The target is a DUF3077 domain-containing protein from Enterobacteriaceae.

Target sequence: MEDKKFEVDAGVEKEIIECFIGFIPPDTLPQLTEVAARMMAAAAIDKAVEMGKELNLTPEEAINRLLISLKYGHEMLERGETIH

Starting minibinder sequence: MSFEERAERILEEAAEFLEERGVSKRSREEAVEVLRSRIYSKVFNKDFIADLFAAGLSDDPEEAFRIFKERREEMWRVFREINEEFREILERQ

The predicted pose of the binder on its target:
Amino acid sequence: MEDKKFEVDAGVEKEIIECFIGFIPPDTLPQLTEVAARMMAAAAIDKAVEMGKELNLTPEEAINRLLISLKYGHEMLERGETIH
Amino acid sequence: MSFEERAERILEEAAEFLEERGVSKRSREEAVEVLRSRIYSKVFNKDFIADLFAAGLSDDPEEAFRIFKERREEMWRVFREINEEFREILERQ
């Protein structure tokens, strides 16, 4: 929490934002979609770093786990919508 | 950069985006306030984010799917509310 030298990798942040866009209803106004996805990504990154400290993860490790979780959720929902 | 700093920067960019499209100052300020209050209180929820984080770590695919589906449905309900308010603001200008 107190280590302010870590900057979120722009590529990773972009991937997280894209995952959240996929979680937003497709009929949402484009202006709201982009703003909301970016705010959710910022909040999720902050929370993941906080939770990662409890698991003895570095901020980078926690953020990467967040990204993996979001990508997994996307894949699961796509399969569920197609199969179920 | 802290979450609050990132969020305010994003909101400033949203206001600039609306300004470029001719949205009045009053309507831009109203839209930003809807986004600030709704995102902070409805979407950013420690249980919501924690559940997504935990679901990705799960060894049980059915449990992970259930959690993601429930959280997406909840998010969709919240976004429908926000979307209606946002649309009304844009239509009033």

Every structure and outcome here is a computed prediction, not a laboratory measurement.

The binder's M75, in helix 4, rests against target F23 and M40. How would M75F change the interaction with the target? It likely wouldn't, by the prediction, so the starting design remains the current lead. Phenylalanine meets the same residues, suggesting that either large hydrophobic side chain can serve here.

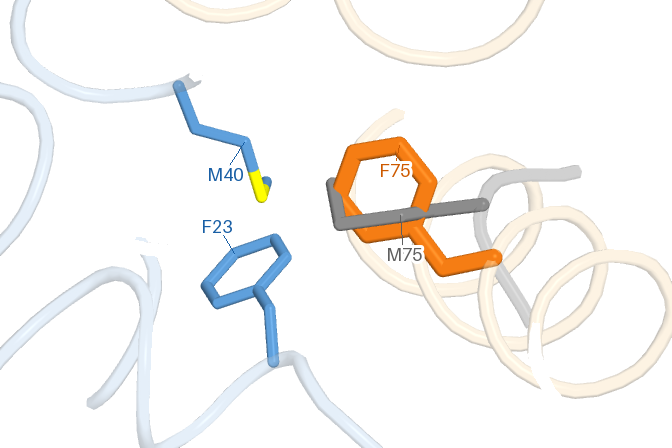
M75F beside target F23 and M40, with the old side chain gray, the new one orange and target residues blue. Each close-up shows one of several predicted models, with close polar atoms joined by dashes; only those that persist from model to model count as bonds in the text.

In binder helix 3, L57 lies against target R65. How does L57V look for binding? Unremarkable, with predicted binding about the same, and we keep leucine. Valine still reaches R65, so the extra length seems unnecessary.

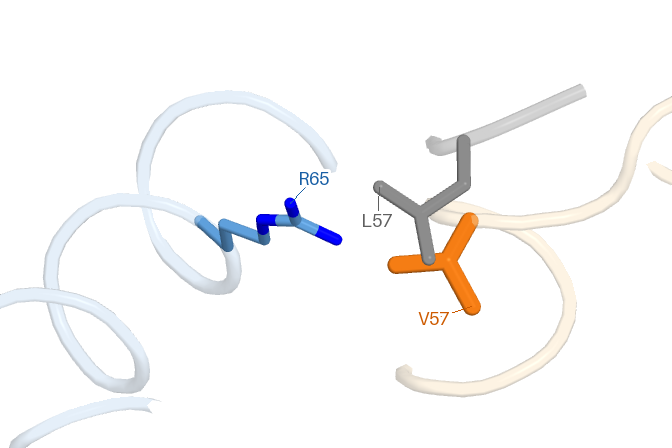
L57V with target R65.

Binder F65, in helix 4, contacts target M76. Is complex formation favoured or disfavoured by F65K? Neither, in the model, and the mutation is left behind. Lysine also touches M76, probably using the hydrocarbon stretch below its charged tip in place of the ring.

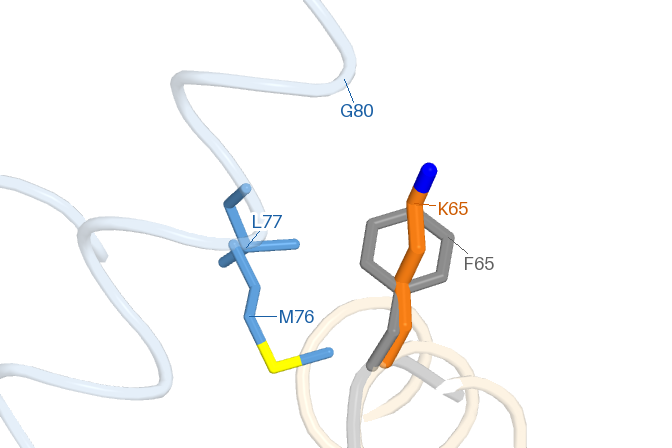
F65K with target M76, L77 and G80.

In binder helix 1, I10 nestles against target V35, R38 and M39. Does I10V give better affinity than the current lead has? No, predicted affinity is about equal, and isoleucine stays. Valine keeps the same partners, so in this setting the missing methyl group appears to cost little.

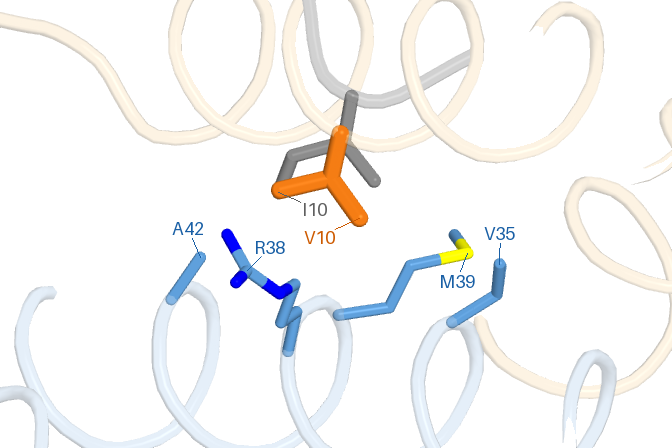
I10V in the starting design, with target V35, R38, M39 and A42.

Further along that helix, binder F17 leans on target Q31. How would F17R change the interaction? It is predicted to strengthen it, and this variant becomes the current lead. The arginine has no steady target partner. Elsewhere, binder W76 gains a hydrogen bond to the backbone of target G22, while binder A14 leaves target V35. A charged side chain may suit this polar neighbourhood better than an oily ring, but the contacts do not clearly explain the gain.

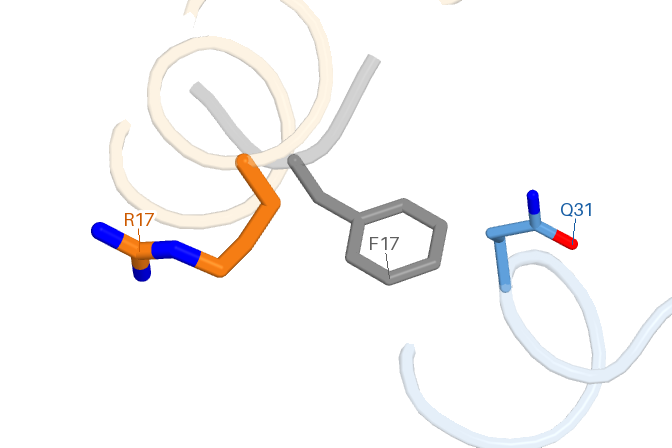
F17R with target Q31.

With R17 in place, consider binder L35 in helix 2, which touches target V35. How does L35Y look for binding? Poor; predicted binding deteriorates, and we retain leucine. Tyrosine reaches target L32 as well as V35, but binder I39 loses contact with target M39. The bulkier, more polar ring may disturb the packing around it, so an added contact need not be a net gain.

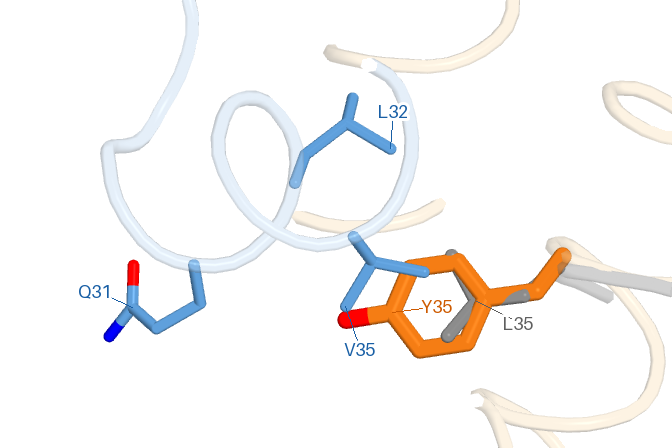
L35Y with target Q31, L32 and V35.

Binder F68, in helix 4, sits against target F23, G73 and L77. Is complex formation favoured or disfavoured by F68I? Neither; modelled formation is essentially unaffected, and the current lead stands. Isoleucine covers the same residues, which suggests that hydrophobic bulk matters more here than aromaticity.

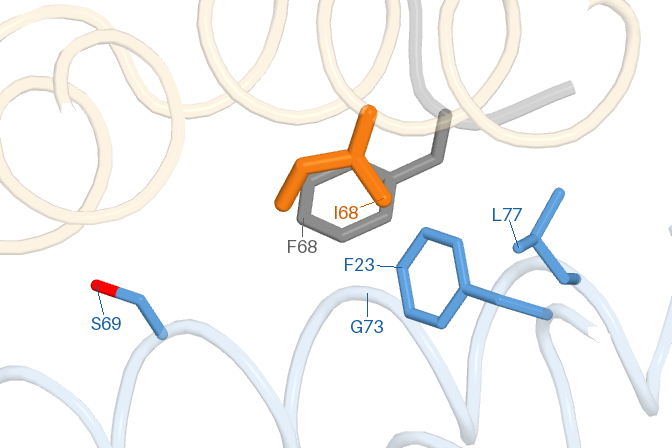
F68I with target F23, S69, G73 and L77.

Return to binder I10, still against target V35, R38 and M39. Does I10V, now made alongside R17, give better affinity than the current lead has? No, predicted affinity is poorer, and the variant is dropped. Valine keeps R38 and M39 but this time loses V35, and binder W76 loses its contacts with target G22 and F23. Although contacts appear elsewhere, the shorter side chain may suffice only when it can still reach V35. A mutation tolerated in one background can be costly in another.

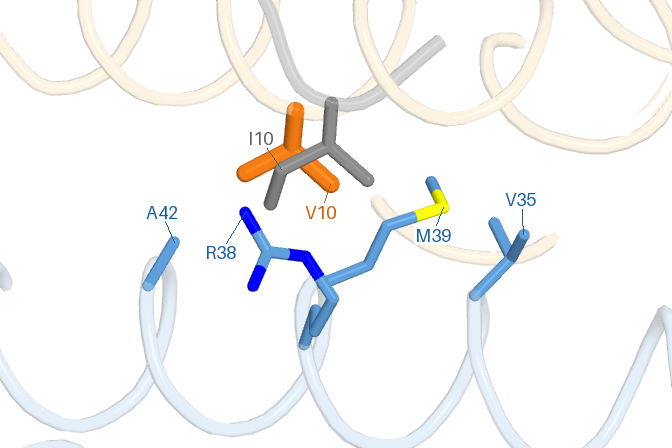
I10V in the F17R background, with target V35, R38, M39 and A42.

Binder A64, in helix 4, only grazes target Y72. How would A64G change the interaction? The prediction is that it would hardly change, so alanine remains. Glycine makes no lasting contact with the target, but there is presumably little to lose.

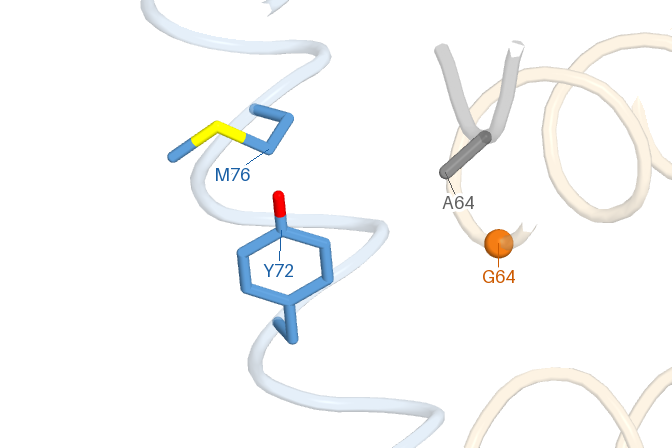
A64G with target Y72 and M76.

Toward the end of helix 4, binder F86 covers target L29, Q31 and L32. How does F86L look for binding? Poor, with computed binding falling, and phenylalanine is kept. Leucine holds only L32. Nearby, binder N83 loses both its contact with L32 and its hydrogen bond to the backbone of L29. The broad ring probably helps seat this end of the helix where a target loop meets a target helix.

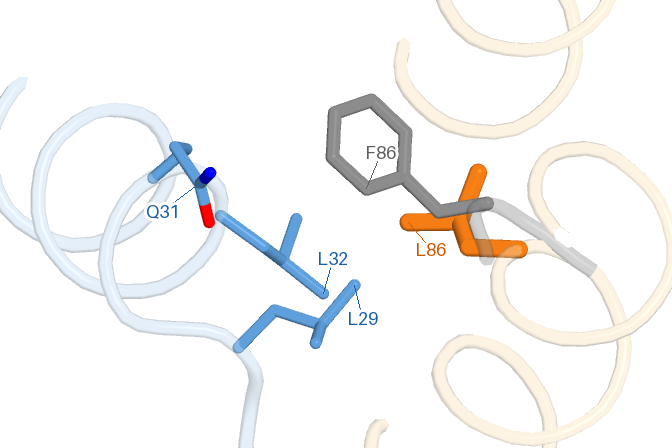
F86L with target L29, Q31 and L32.

Binder R21, in helix 1, just brushes target Q31. Is complex formation favoured or disfavoured by R21E? Neither, according to the prediction, and we keep arginine. Glutamate hydrogen-bonds to Q31, and binder R17 forms a salt bridge with target E34. Such polar pairings may do little more than repay the cost of displacing water.

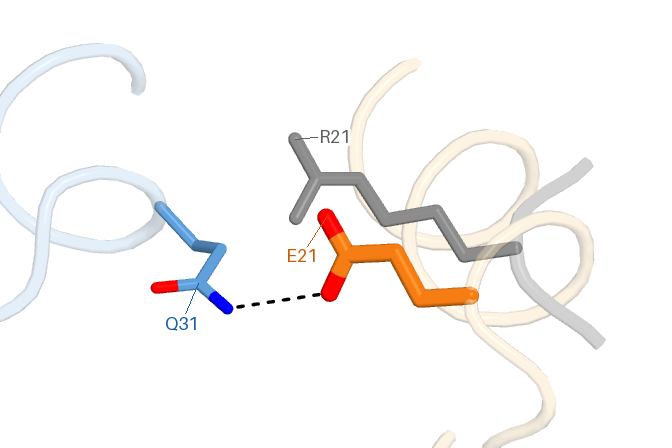
R21E with target Q31.

Early in helix 1, binder R6 rests on target A42. Does R6E give better affinity than the current lead has? No, expected affinity is about equal, and the mutation is not adopted. Glutamate still touches A42, though it lies near the like charge of the binder's own E13. Contact with alanine plausibly depends on the side chain's carbons more than on its charge.

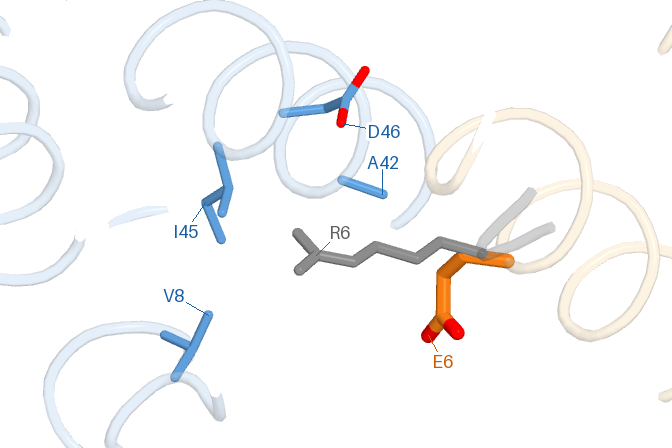
R6E with target V8, A42, I45 and D46.

Binder W76, in helix 4, lies along target F23, I24, P25 and P26 and hydrogen-bonds to the backbone of G22. How would W76S change the interaction? In the model it would weaken it, so tryptophan stays. Serine manages only a faint touch on P25. It is probably too small to replace an indole, which both spreads across the proline-rich loop and offers an NH to a backbone carbonyl.

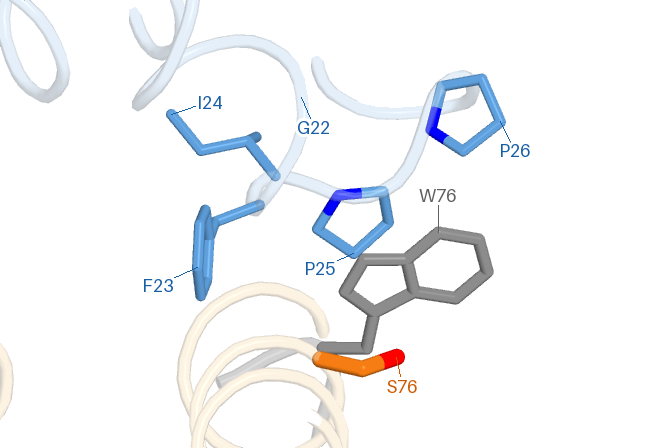
W76S with target G22, F23, I24, P25 and P26.

One helical turn earlier, binder R72 presses against target G22, F23 and L77. How does R72A look for binding? Poor; binding is predicted to decline, and the current lead is unchanged. Alanine retains only F23, and binder F44 comes away from target M39 and M40. Arginine's long side chain seems to supply packing that a methyl group cannot.

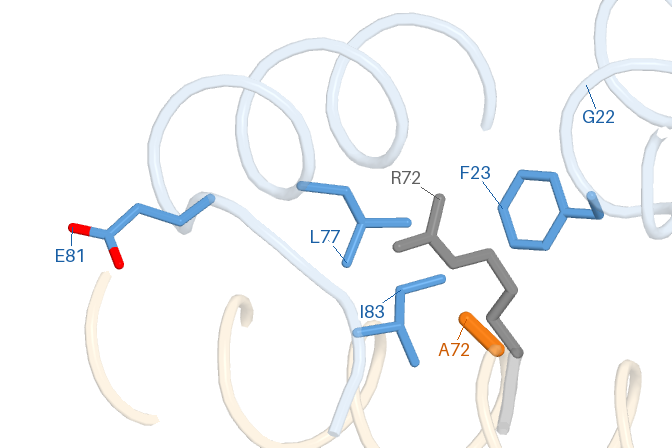
R72A with target G22, F23, L77, E81 and I83.

Near the start of helix 4, binder P61 makes glancing contact with target Y72. Is complex formation favoured or disfavoured by P61Y? Neither, as computed, and proline remains. Tyrosine settles against target Y72 and M76, while binder F44 loses target M39 and M40. The gains and losses may offset each other.

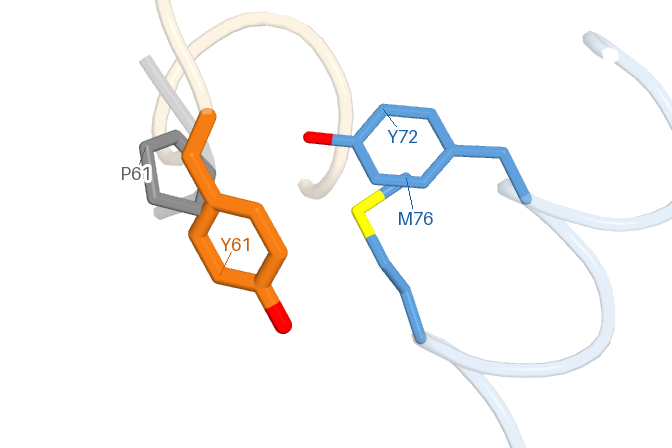
P61Y with target Y72 and M76.

In helix 3, binder F53 contacts target A48 and M51. Does F53L give better affinity than the current lead has? Yes, far better predicted affinity, and this variant becomes the current lead. Leucine keeps M51, trades A48 for target L66, and hydrogen-bonds through its backbone to target S69. Binder P61 and A64 now sit against target M76 and Y72 respectively, and binder R17 pairs with target E34. The smaller, branched side chain likely lets helix 3 and the start of helix 4 fit more closely.

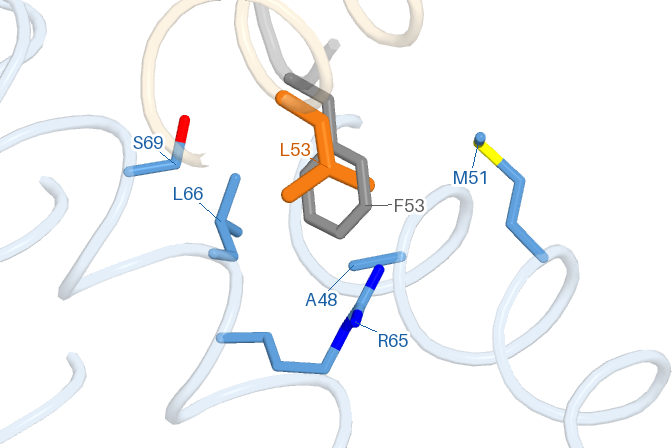
F53L with target A48, M51, R65, L66 and S69.

With R17 and L53 in place, look at binder F3, which lies in helix 1 across target A42, A43 and D46. How would F3V change the interaction? It is predicted to weaken it greatly, and the variant is set aside. Valine keeps A43 and D46 but loses A42. Farther away, binder L35, A50 and P61 lose target V35, M51 and M76 respectively. The ring may act as an anchor on the shallow alanine surface, helping to position the whole binder.

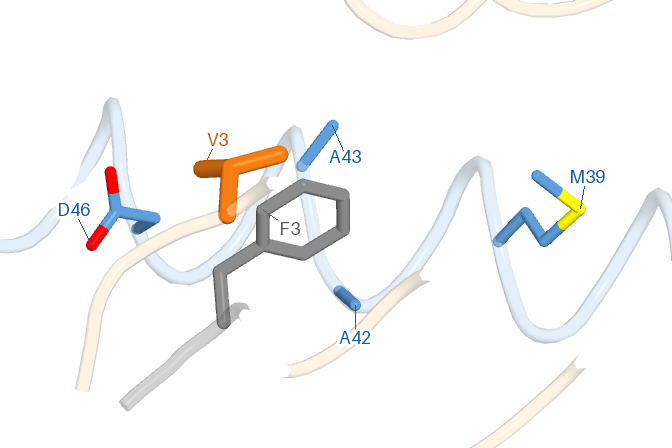
F3V with target M39, A42, A43 and D46.

The best design overall is F17R/F53L, with a confidently modelled interface and far better predicted binding than the start.

Final sequence: MSFEERAERILEEAAERLEERGVSKRSREEAVEVLRSRIYSKVFNKDFIADLLAAGLSDDPEEAFRIFKERREEMWRVFREINEEFREILERQ

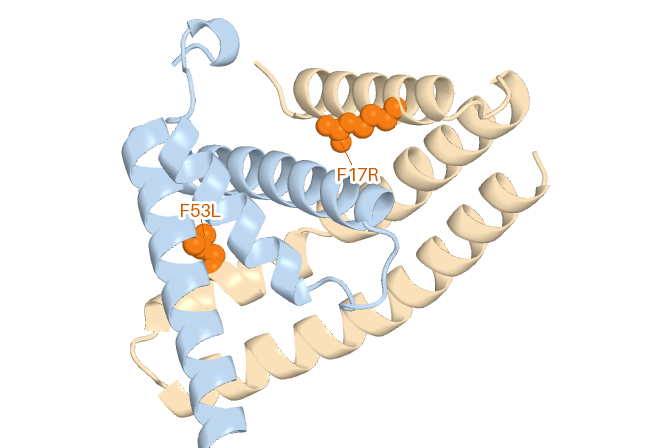
The final complex, with the target pale blue, the binder pale orange and the F17R/F53L side chains as orange spheres.

So what does this target want from a binder? The predictions favour a broad, mostly hydrophobic interface with large side chains at particular places. Binder F3 covers target A42 and A43, W76 follows the target from G22 to P26, and F86 spans target L29, Q31 and L32. Alongside these aromatics, they favour the long binder R72 against target F23 and L77; in the final model it also forms a salt bridge with target E81.

Elsewhere they favour a fitted aliphatic side chain: leucine over phenylalanine at binder position 53, against target M51 and L66, and leucine over tyrosine at 35, against target V35. Arginine is preferred to phenylalanine at binder position 17, near target E34, and with it present, isoleucine is preferred to valine at 10.

Binder positions 6, 21, 57, 61, 64, 65, 68 and 75 tolerate the mutations tried, though all were tested before F53L. The predictions argue against shrinking binder F3, R72, W76 or F86, crowding positions 35 and 53 with rings, or assuming that a new contact alone means tighter binding.